# Fitting a minibinder to an Ada regulatory protein

The site posed a problem of mixed chemistry: aromatic and aliphatic side chains that could be buried lay among serines and charged groups that would need partners once water was displaced. The target was the Ada regulatory protein (methylated-DNA--protein-cysteine methyltransferase) from Lactobacillales, possibly just one domain of it. All structures and binding changes here were computed, with nothing measured at the bench.

Target sequence: MQITDETWEIIKNNDKNFDNKLWYGVATTKIFCRPSCVSRLPKRENVSIFQAAEQALEEGYRPCKRCRPMDKIVPNEVWVEEIDLLLKNHYDEDLSLEELGQRLHGSSSYLRHIYKKIKGLTPQQELTRIRLEQARMRLLEGNEAISEIARAVGMMNTPYFIKSFKKRYGLAPNQYRKEHKKM

Starting binder, 66 residues: QSAEERLARVEQEAIELMRRYGVPDYEIRGFLAMVARIARRGYSPEDIIEFMREYMEFVREYYGQQ

The predicted pose of the binder on its target:
Amino acid sequence: MQITDETWEIIKNNDKNFDNKLWYGVATTKIFCRPSCVSRLPKRENVSIFQAAEQALEEGYRPCKRCRPMDKIVPNEVWVEEIDLLLKNHYDEDLSLEELGQRLHGSSSYLRHIYKKIKGLTPQQELTRIRLEQARMRLLEGNEAISEIARAVGMMNTPYFIKSFKKRYGLAPNQYRKEHKKM
Amino acid sequence: QSAEERLARVEQEAIELMRRYGVPDYEIRGFLAMVARIARRGYSPEDIIEFMREYMEFVREYYGQQ
Repeated sequence: MQITDETWEIIKNNDKNFDNKLWYGVATTKIFCRPSCVSRLPKRENVSIFQAAEQALEEGYRPCKRCRPMDKIVPNEVWVEEIDLLLKNHYDEDLSLEELGQRLHGSSSYLRHIYKKIKGLTPQQELTRIRLEQARMRLLEGNEAISEIARAVGMMNTPYFIKSFKKRYGLAPNQYRKEHKKM
Repeated sequence: QSAEERLARVEQEAIELMRRYGVPDYEIRGFLAMVARIARRGYSPEDIIEFMREYMEFVREYYGQQ
């Protein structure tokens, strides 16, 4: 199917709302993708549009390994993926369950439920894990004060940060830096 | 019998269930927003119905503790 201005905008903007409605193939590579694929944007002249992933296969395209356009993305996994992106990219911000519900325009209680069901832990537990790992990396990379590291990773209560860090890594942050930072 | 009629029926069933269990209005709106979002992403009626039925199980478990 020939590309139109409308379908080109969908691809150019990585519009996830179309991930189960259309696919695109790149003639030079013979790879086909979802609209949301993070791969380099192809030249418009090399793009063909498919209304079914199977159509792309029939025309000799192979599925992109990055966006996996033949894999079925079930609705619950959609929410988990979006939660993971928020946690990864915004861990230093206030990400209460209420804030997650607001940003995702969904039920916060259900989002917590399905995240735990699929990932094995709550979004808040995963957020803490991410924050502590980022803190660990900062301890090894520089000489920031412990309170500054806690703030930088979104854990504003320094005593709680120290307790949490020690619980996870076996040593308080200052001691961890002393024993693991290269001279 | 149509996909649209099946979706509407299950959606009404879910709303009625949530009201029966005392689910707050803002949570019902969140559910409807999630349904609308997956519909806009082009999921099949069967996938949307599966989501709504899973949500109803969640409602029974989460709000059924008395």

The binder's second and third helices and their connecting loop faced the target's Pro75, Trp79 and Tyr110 and a nearby run of serines. Each mutant was built on the reference, the best binder so far, and compared with it.

## A33M, D47N and F51L

With A33M, D47N and F51L, predicted binding dropped. No reliable pose emerged, leaving the cause uncertain. Asn47 lacked the charge that had paired Asp47 with target Lys72, and Leu51 lacked the ring that had rested on target Pro75 and Tyr110. Ala33 had only grazed target His105.

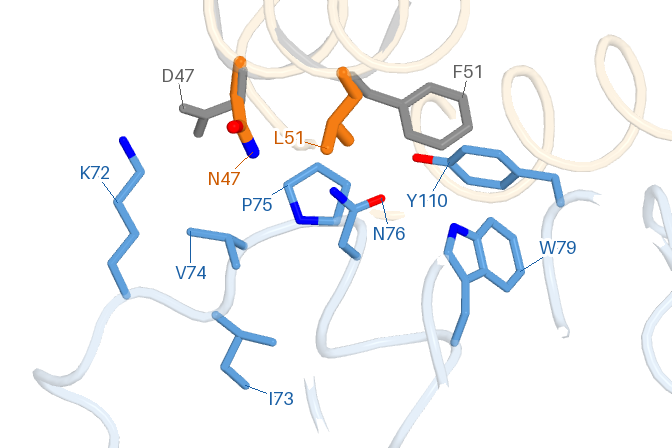
F51L and D47N overlaid on the earlier pose near target Lys72, Pro75 and Tyr110, with old side chains gray, new ones orange and target residues blue. The close-ups each come from a single predicted structure, whose polar contacts are dashed; the discussion ignores those that don't recur across predictions.

## F51W and Y55F

F51W and Y55F raised predicted binding above the reference. Trp51 kept the packing on target Pro75 and Tyr110 and added a hydrogen bond to target Asn76, which binder Glu54 relinquished. Phe55 lost the bond to target Ser107 but stayed against it and Tyr110. The indole's combination of surface and hydrogen bonding may have helped, though neither mutation was isolated. This became the reference.

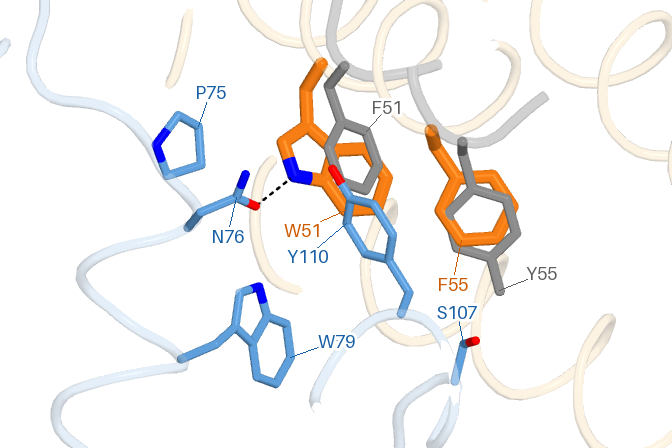
F51W and Y55F beside target Pro75, Asn76, Ser107 and Tyr110.

## D47T and Y62L

The computed consequence of D47T and Y62L was weaker binding. Thr47 touched target Pro75 but gave up the Lys72 salt bridge. Leu62 lost the tyrosine's packing on target Ser109, and binder Tyr63 lost its bond to that serine.

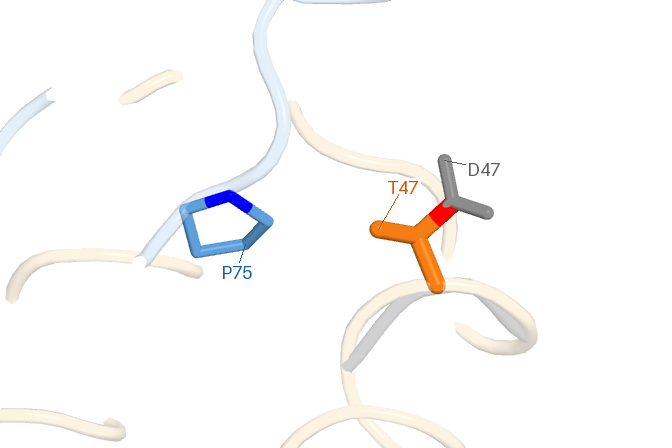
D47T near target Pro75, with the old binder overlaid on the new pose.

## D47E and Y63F

If D47E and Y63F were made, binding would probably be little changed. Glu47 touched target Lys72 without a salt bridge, and Phe63, lacking a hydroxyl, no longer bonded to target Ser109. Neither interaction seemed essential, and the reference stayed.

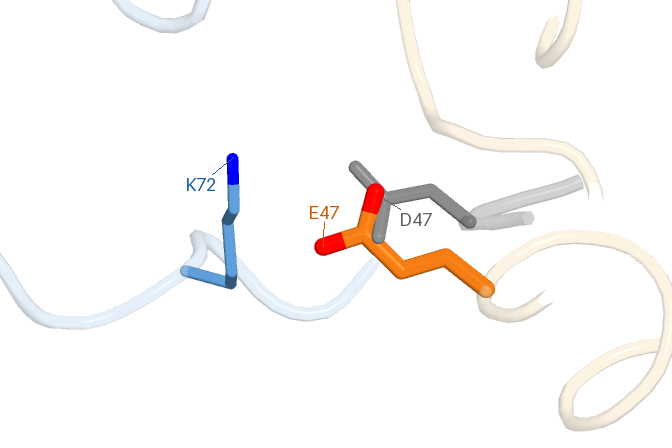
D47E beside target Lys72.

## M34I and Y43V

With M34I and Y43V, predicted binding fell sharply, and the pose became uncertain. Met34 had reached target Trp79, Gly106, Ser107, Tyr110 and Leu111, a fit that shorter, branched isoleucine might not reproduce. Valine also removed the loop ring that had touched target Asn20 and Pro75.

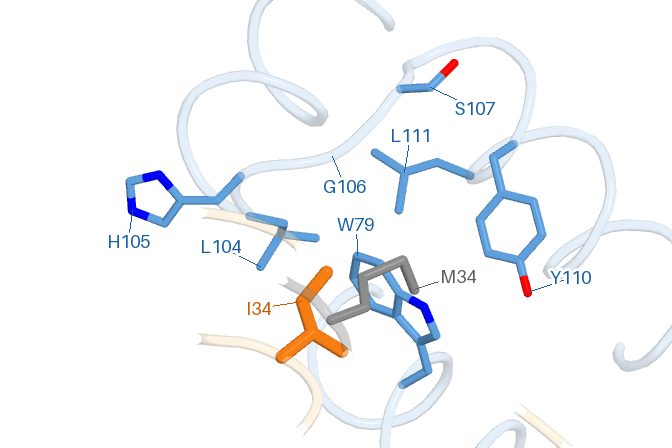
M34I among target Trp79, Gly106, Tyr110 and Leu111.

## E27Q, E50D and Y62E

E27Q, E50D and Y62E put predicted binding far below the reference, with no dependable pose. Glu27, on the second helix, had hydrogen-bonded to target Ser107, Ser108 and Ser109, where a neutral amide may be a poorer acceptor. The mutant also shortened the acid paired with target Lys72 and removed a ring from target Ser109.

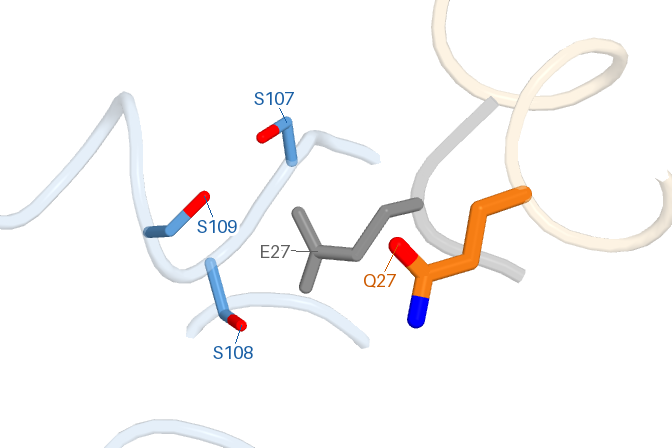
E27Q overlaid on the earlier pose at target Ser107, Ser108 and Ser109.

## A39E, R41Y and Y43F

A39E, R41Y and Y43F left predicted binding about the same. Tyr41 kept the arginine's contact with target Val78 and added Lys16 and Asn17, while Phe43 spread onto target Ile73, Val74 and Val78. Glu39 merely brushed target Lys21. The extra contacts brought no evident benefit, and the reference stayed.

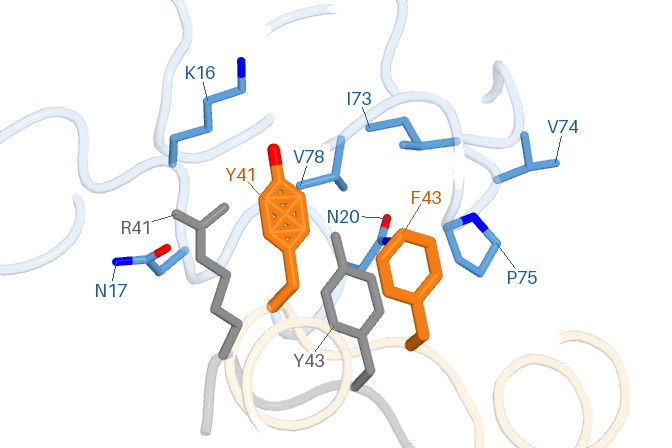
R41Y and Y43F near target Lys16, Asn17, Pro75 and Val78.

## F31T and F58H

If F31T and F58H were made, binding would probably be badly compromised. His58 kept the third helix's contacts with target Ser109, Tyr110 and His113 and even bonded to Ser109, although binder Glu27 lost its bond there. Position 31 only grazed the target before and after. These contacts hardly explained the fall; losing two hydrophobic rings may have loosened the binder itself.

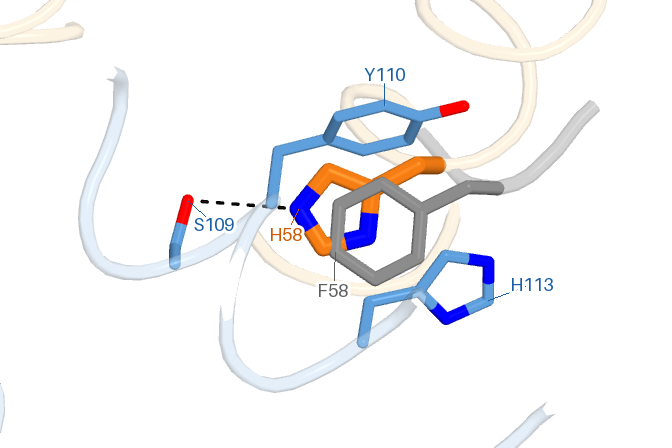
F58H against target Ser109, Tyr110 and His113.

## E27M and E54I

With E27M and E54I, modelled binding dropped steeply, and no trustworthy pose remained. Methionine could not replace the carboxylate's hydrogen bonds to the target serines. Glu54 had only skimmed target Asn76 and Tyr110, making position 27 the likelier cause.

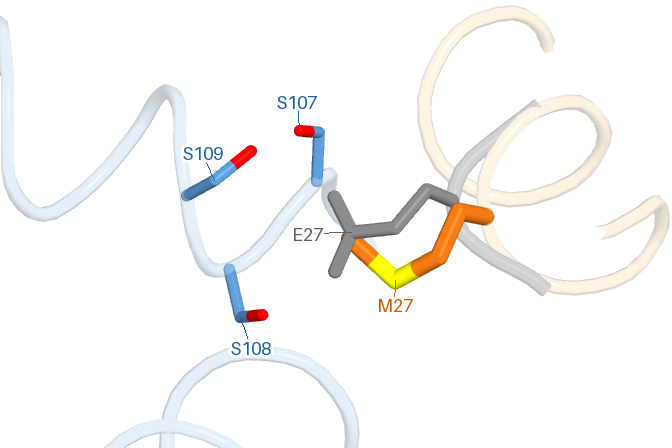
E27M overlaid on the earlier pose beside target Ser107, Ser108 and Ser109.

## E27A, A33S and E50K

E27A, A33S and E50K took predicted binding far below the reference, without a reliable pose. Alanine removed the serines' bonding partner, and Lys50 put a like charge where Glu50 had paired with target Lys72. The effect of Ser33, replacing an alanine against target His105, could not be separated.

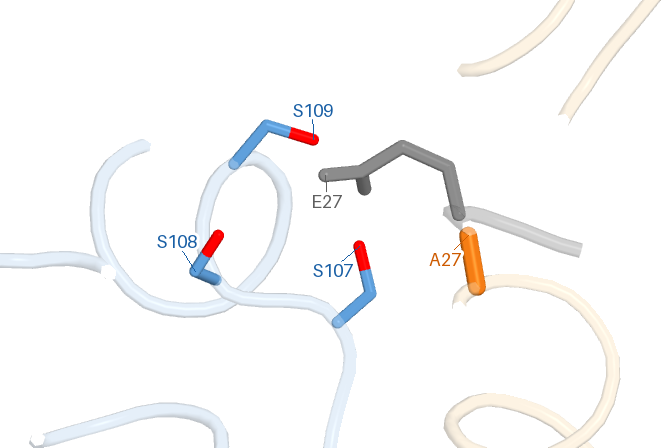
E27A near target Ser107, Ser108 and Ser109.

## E27D, M34Y and R37Y

The predicted consequence of E27D, M34Y and R37Y was much weaker binding. Asp27 kept the serine bonds, which pointed to the other mutations. Tyr34 shifted toward target Pro75, keeping Trp79 but leaving Tyr110 and Leu111. Tyr37 abandoned target Trp79 and traded the Glu82 salt bridge for a hydrogen bond. Rigid rings seemed poor substitutes for these flexible chains.

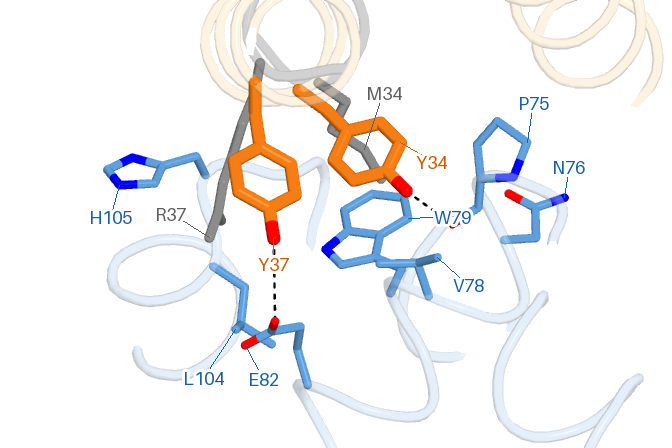
M34Y and R37Y near target Pro75, Trp79 and Glu82.

## F31Y, W51F and F58Y

If F31Y, W51F and F58Y were made, binding would probably suffer greatly. The pose was unresolved. Phe51 could not make the indole's bond to target Asn76, but it had been tolerated in the starting binder, so the hydroxyls added near target Ser107 and Tyr110 were also suspects.

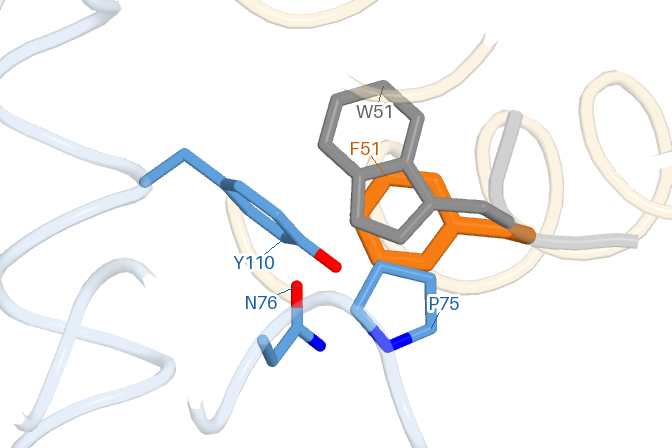
W51F overlaid on the earlier pose near target Pro75, Asn76 and Tyr110.

## E27R and D47R

With E27R and D47R, predicted binding plunged, leaving no credible pose. Arg27 presumably offered hydrogen-bond donors where the target serines needed an acceptor, while Arg47 may have repelled target Lys72, the former salt-bridge partner.

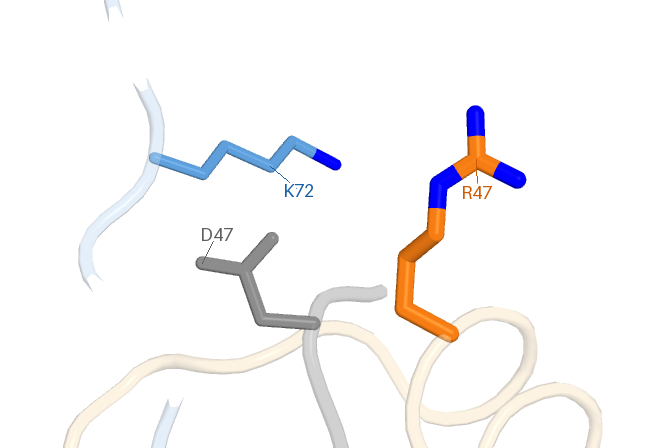
D47R overlaid on the earlier pose beside target Lys72.

## E54Y and Y62E

E54Y and Y62E lowered predicted binding relative to the reference. Tyr54 turned a glancing contact into packing on target Tyr110 and bonded to target Lys117, but Glu62 lost touch with target Ser109. The new contacts may not have repaid the loss of the Tyr62 ring.

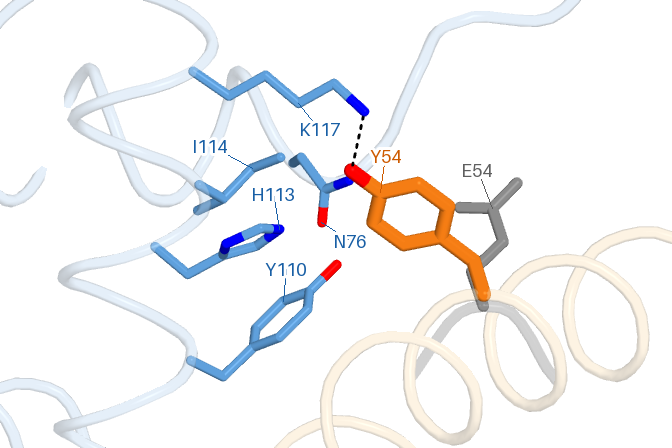
E54Y near target Asn76, Tyr110 and Lys117.

## A33S, I38L and R41Y

The computed consequence of A33S, I38L and R41Y, all on the second helix, was stronger binding. Ser33 added a hydrogen bond to the target's His105 backbone. Leu38 reached target Trp79 as well as Pro75. Tyr41 kept target Val78, added Leu57 and bonded to Glu82. Since R41Y had earlier appeared in a neutral mutant, its benefit, if any, may depend on its neighbors. This became the reference, despite losing the salt bridge from Asp47 to target Lys72.

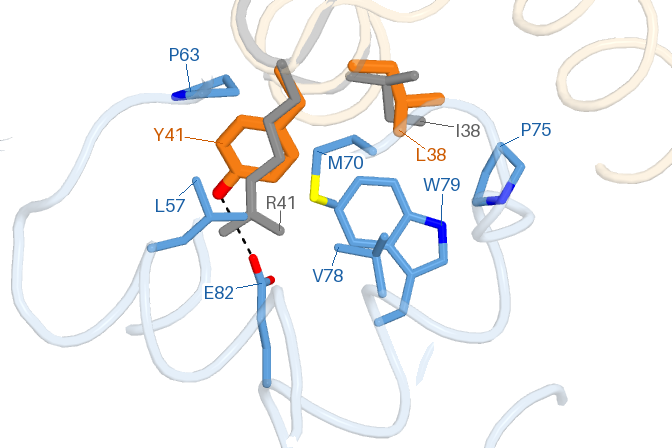
R41Y and I38L near target Leu57, Val78, Trp79 and Glu82, with the old binder overlaid on the new pose.

## G30A, E54P and Y62L

If G30A, E54P and Y62L were made, binding would probably be severely weakened. Ala30 pressed on target Gly106 and Ser107, which glycine had only skirted, and binder Glu27 lost its bonds to target Ser108, perhaps through crowding. Pro54 gave up a bond to target Asn76 and may have distorted the third helix. Leu62 scarcely reached target Ser109.

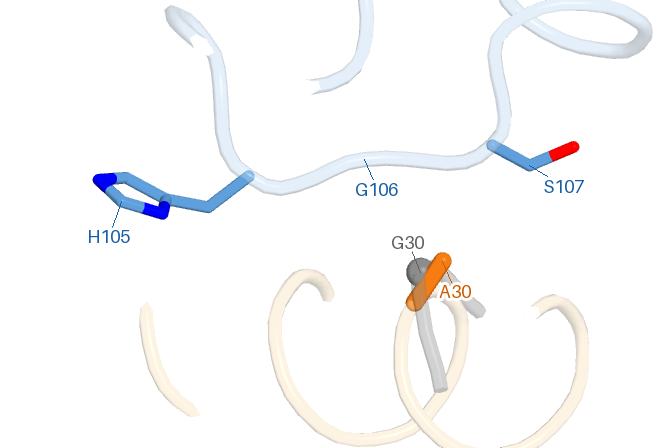
G30A beside target His105, Gly106 and Ser107.

## The final binder

The best design carried A33S, I38L, R41Y, F51W and Y55F. It had a confidently modelled interface and was predicted to bind far better than the start.

Final sequence: QSAEERLARVEQEAIELMRRYGVPDYEIRGFLSMVARLARYGYSPEDIIEWMREFMEFVREYYGQQ

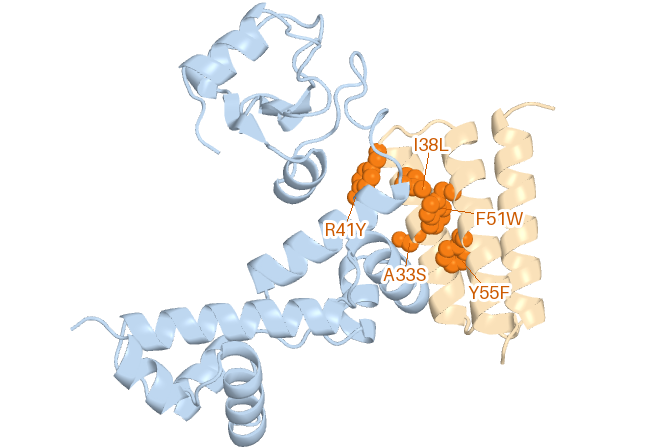
The final complex, with the target pale blue, the binder pale orange and side chains differing from the start as orange spheres.

## What the predictions favored

Mutations always came in groups, so these preferences remain inferences. The predictions favored a carboxylate at binder position 27 for the target's Ser107 to Ser109, with glycine leaving room at 30. They favored flexible Met34 and Leu38 against target Trp79, and binder Trp51, Phe55 and Phe58 around target Tyr110. At the edges, binder Ser33 met the target's His105 backbone, Arg37 and Tyr41 engaged target Glu82, and rings at 43 and 62 covered target Pro75 and Ser109, respectively.

The predictions argued against neutral or basic residues at binder position 27, branching or a ring at 34, more polar rings at 58, proline in the third helix, and positive charge facing target Lys72. Extra hydrogen bonds did not appear to compensate when the central packing or the serine contacts were disturbed.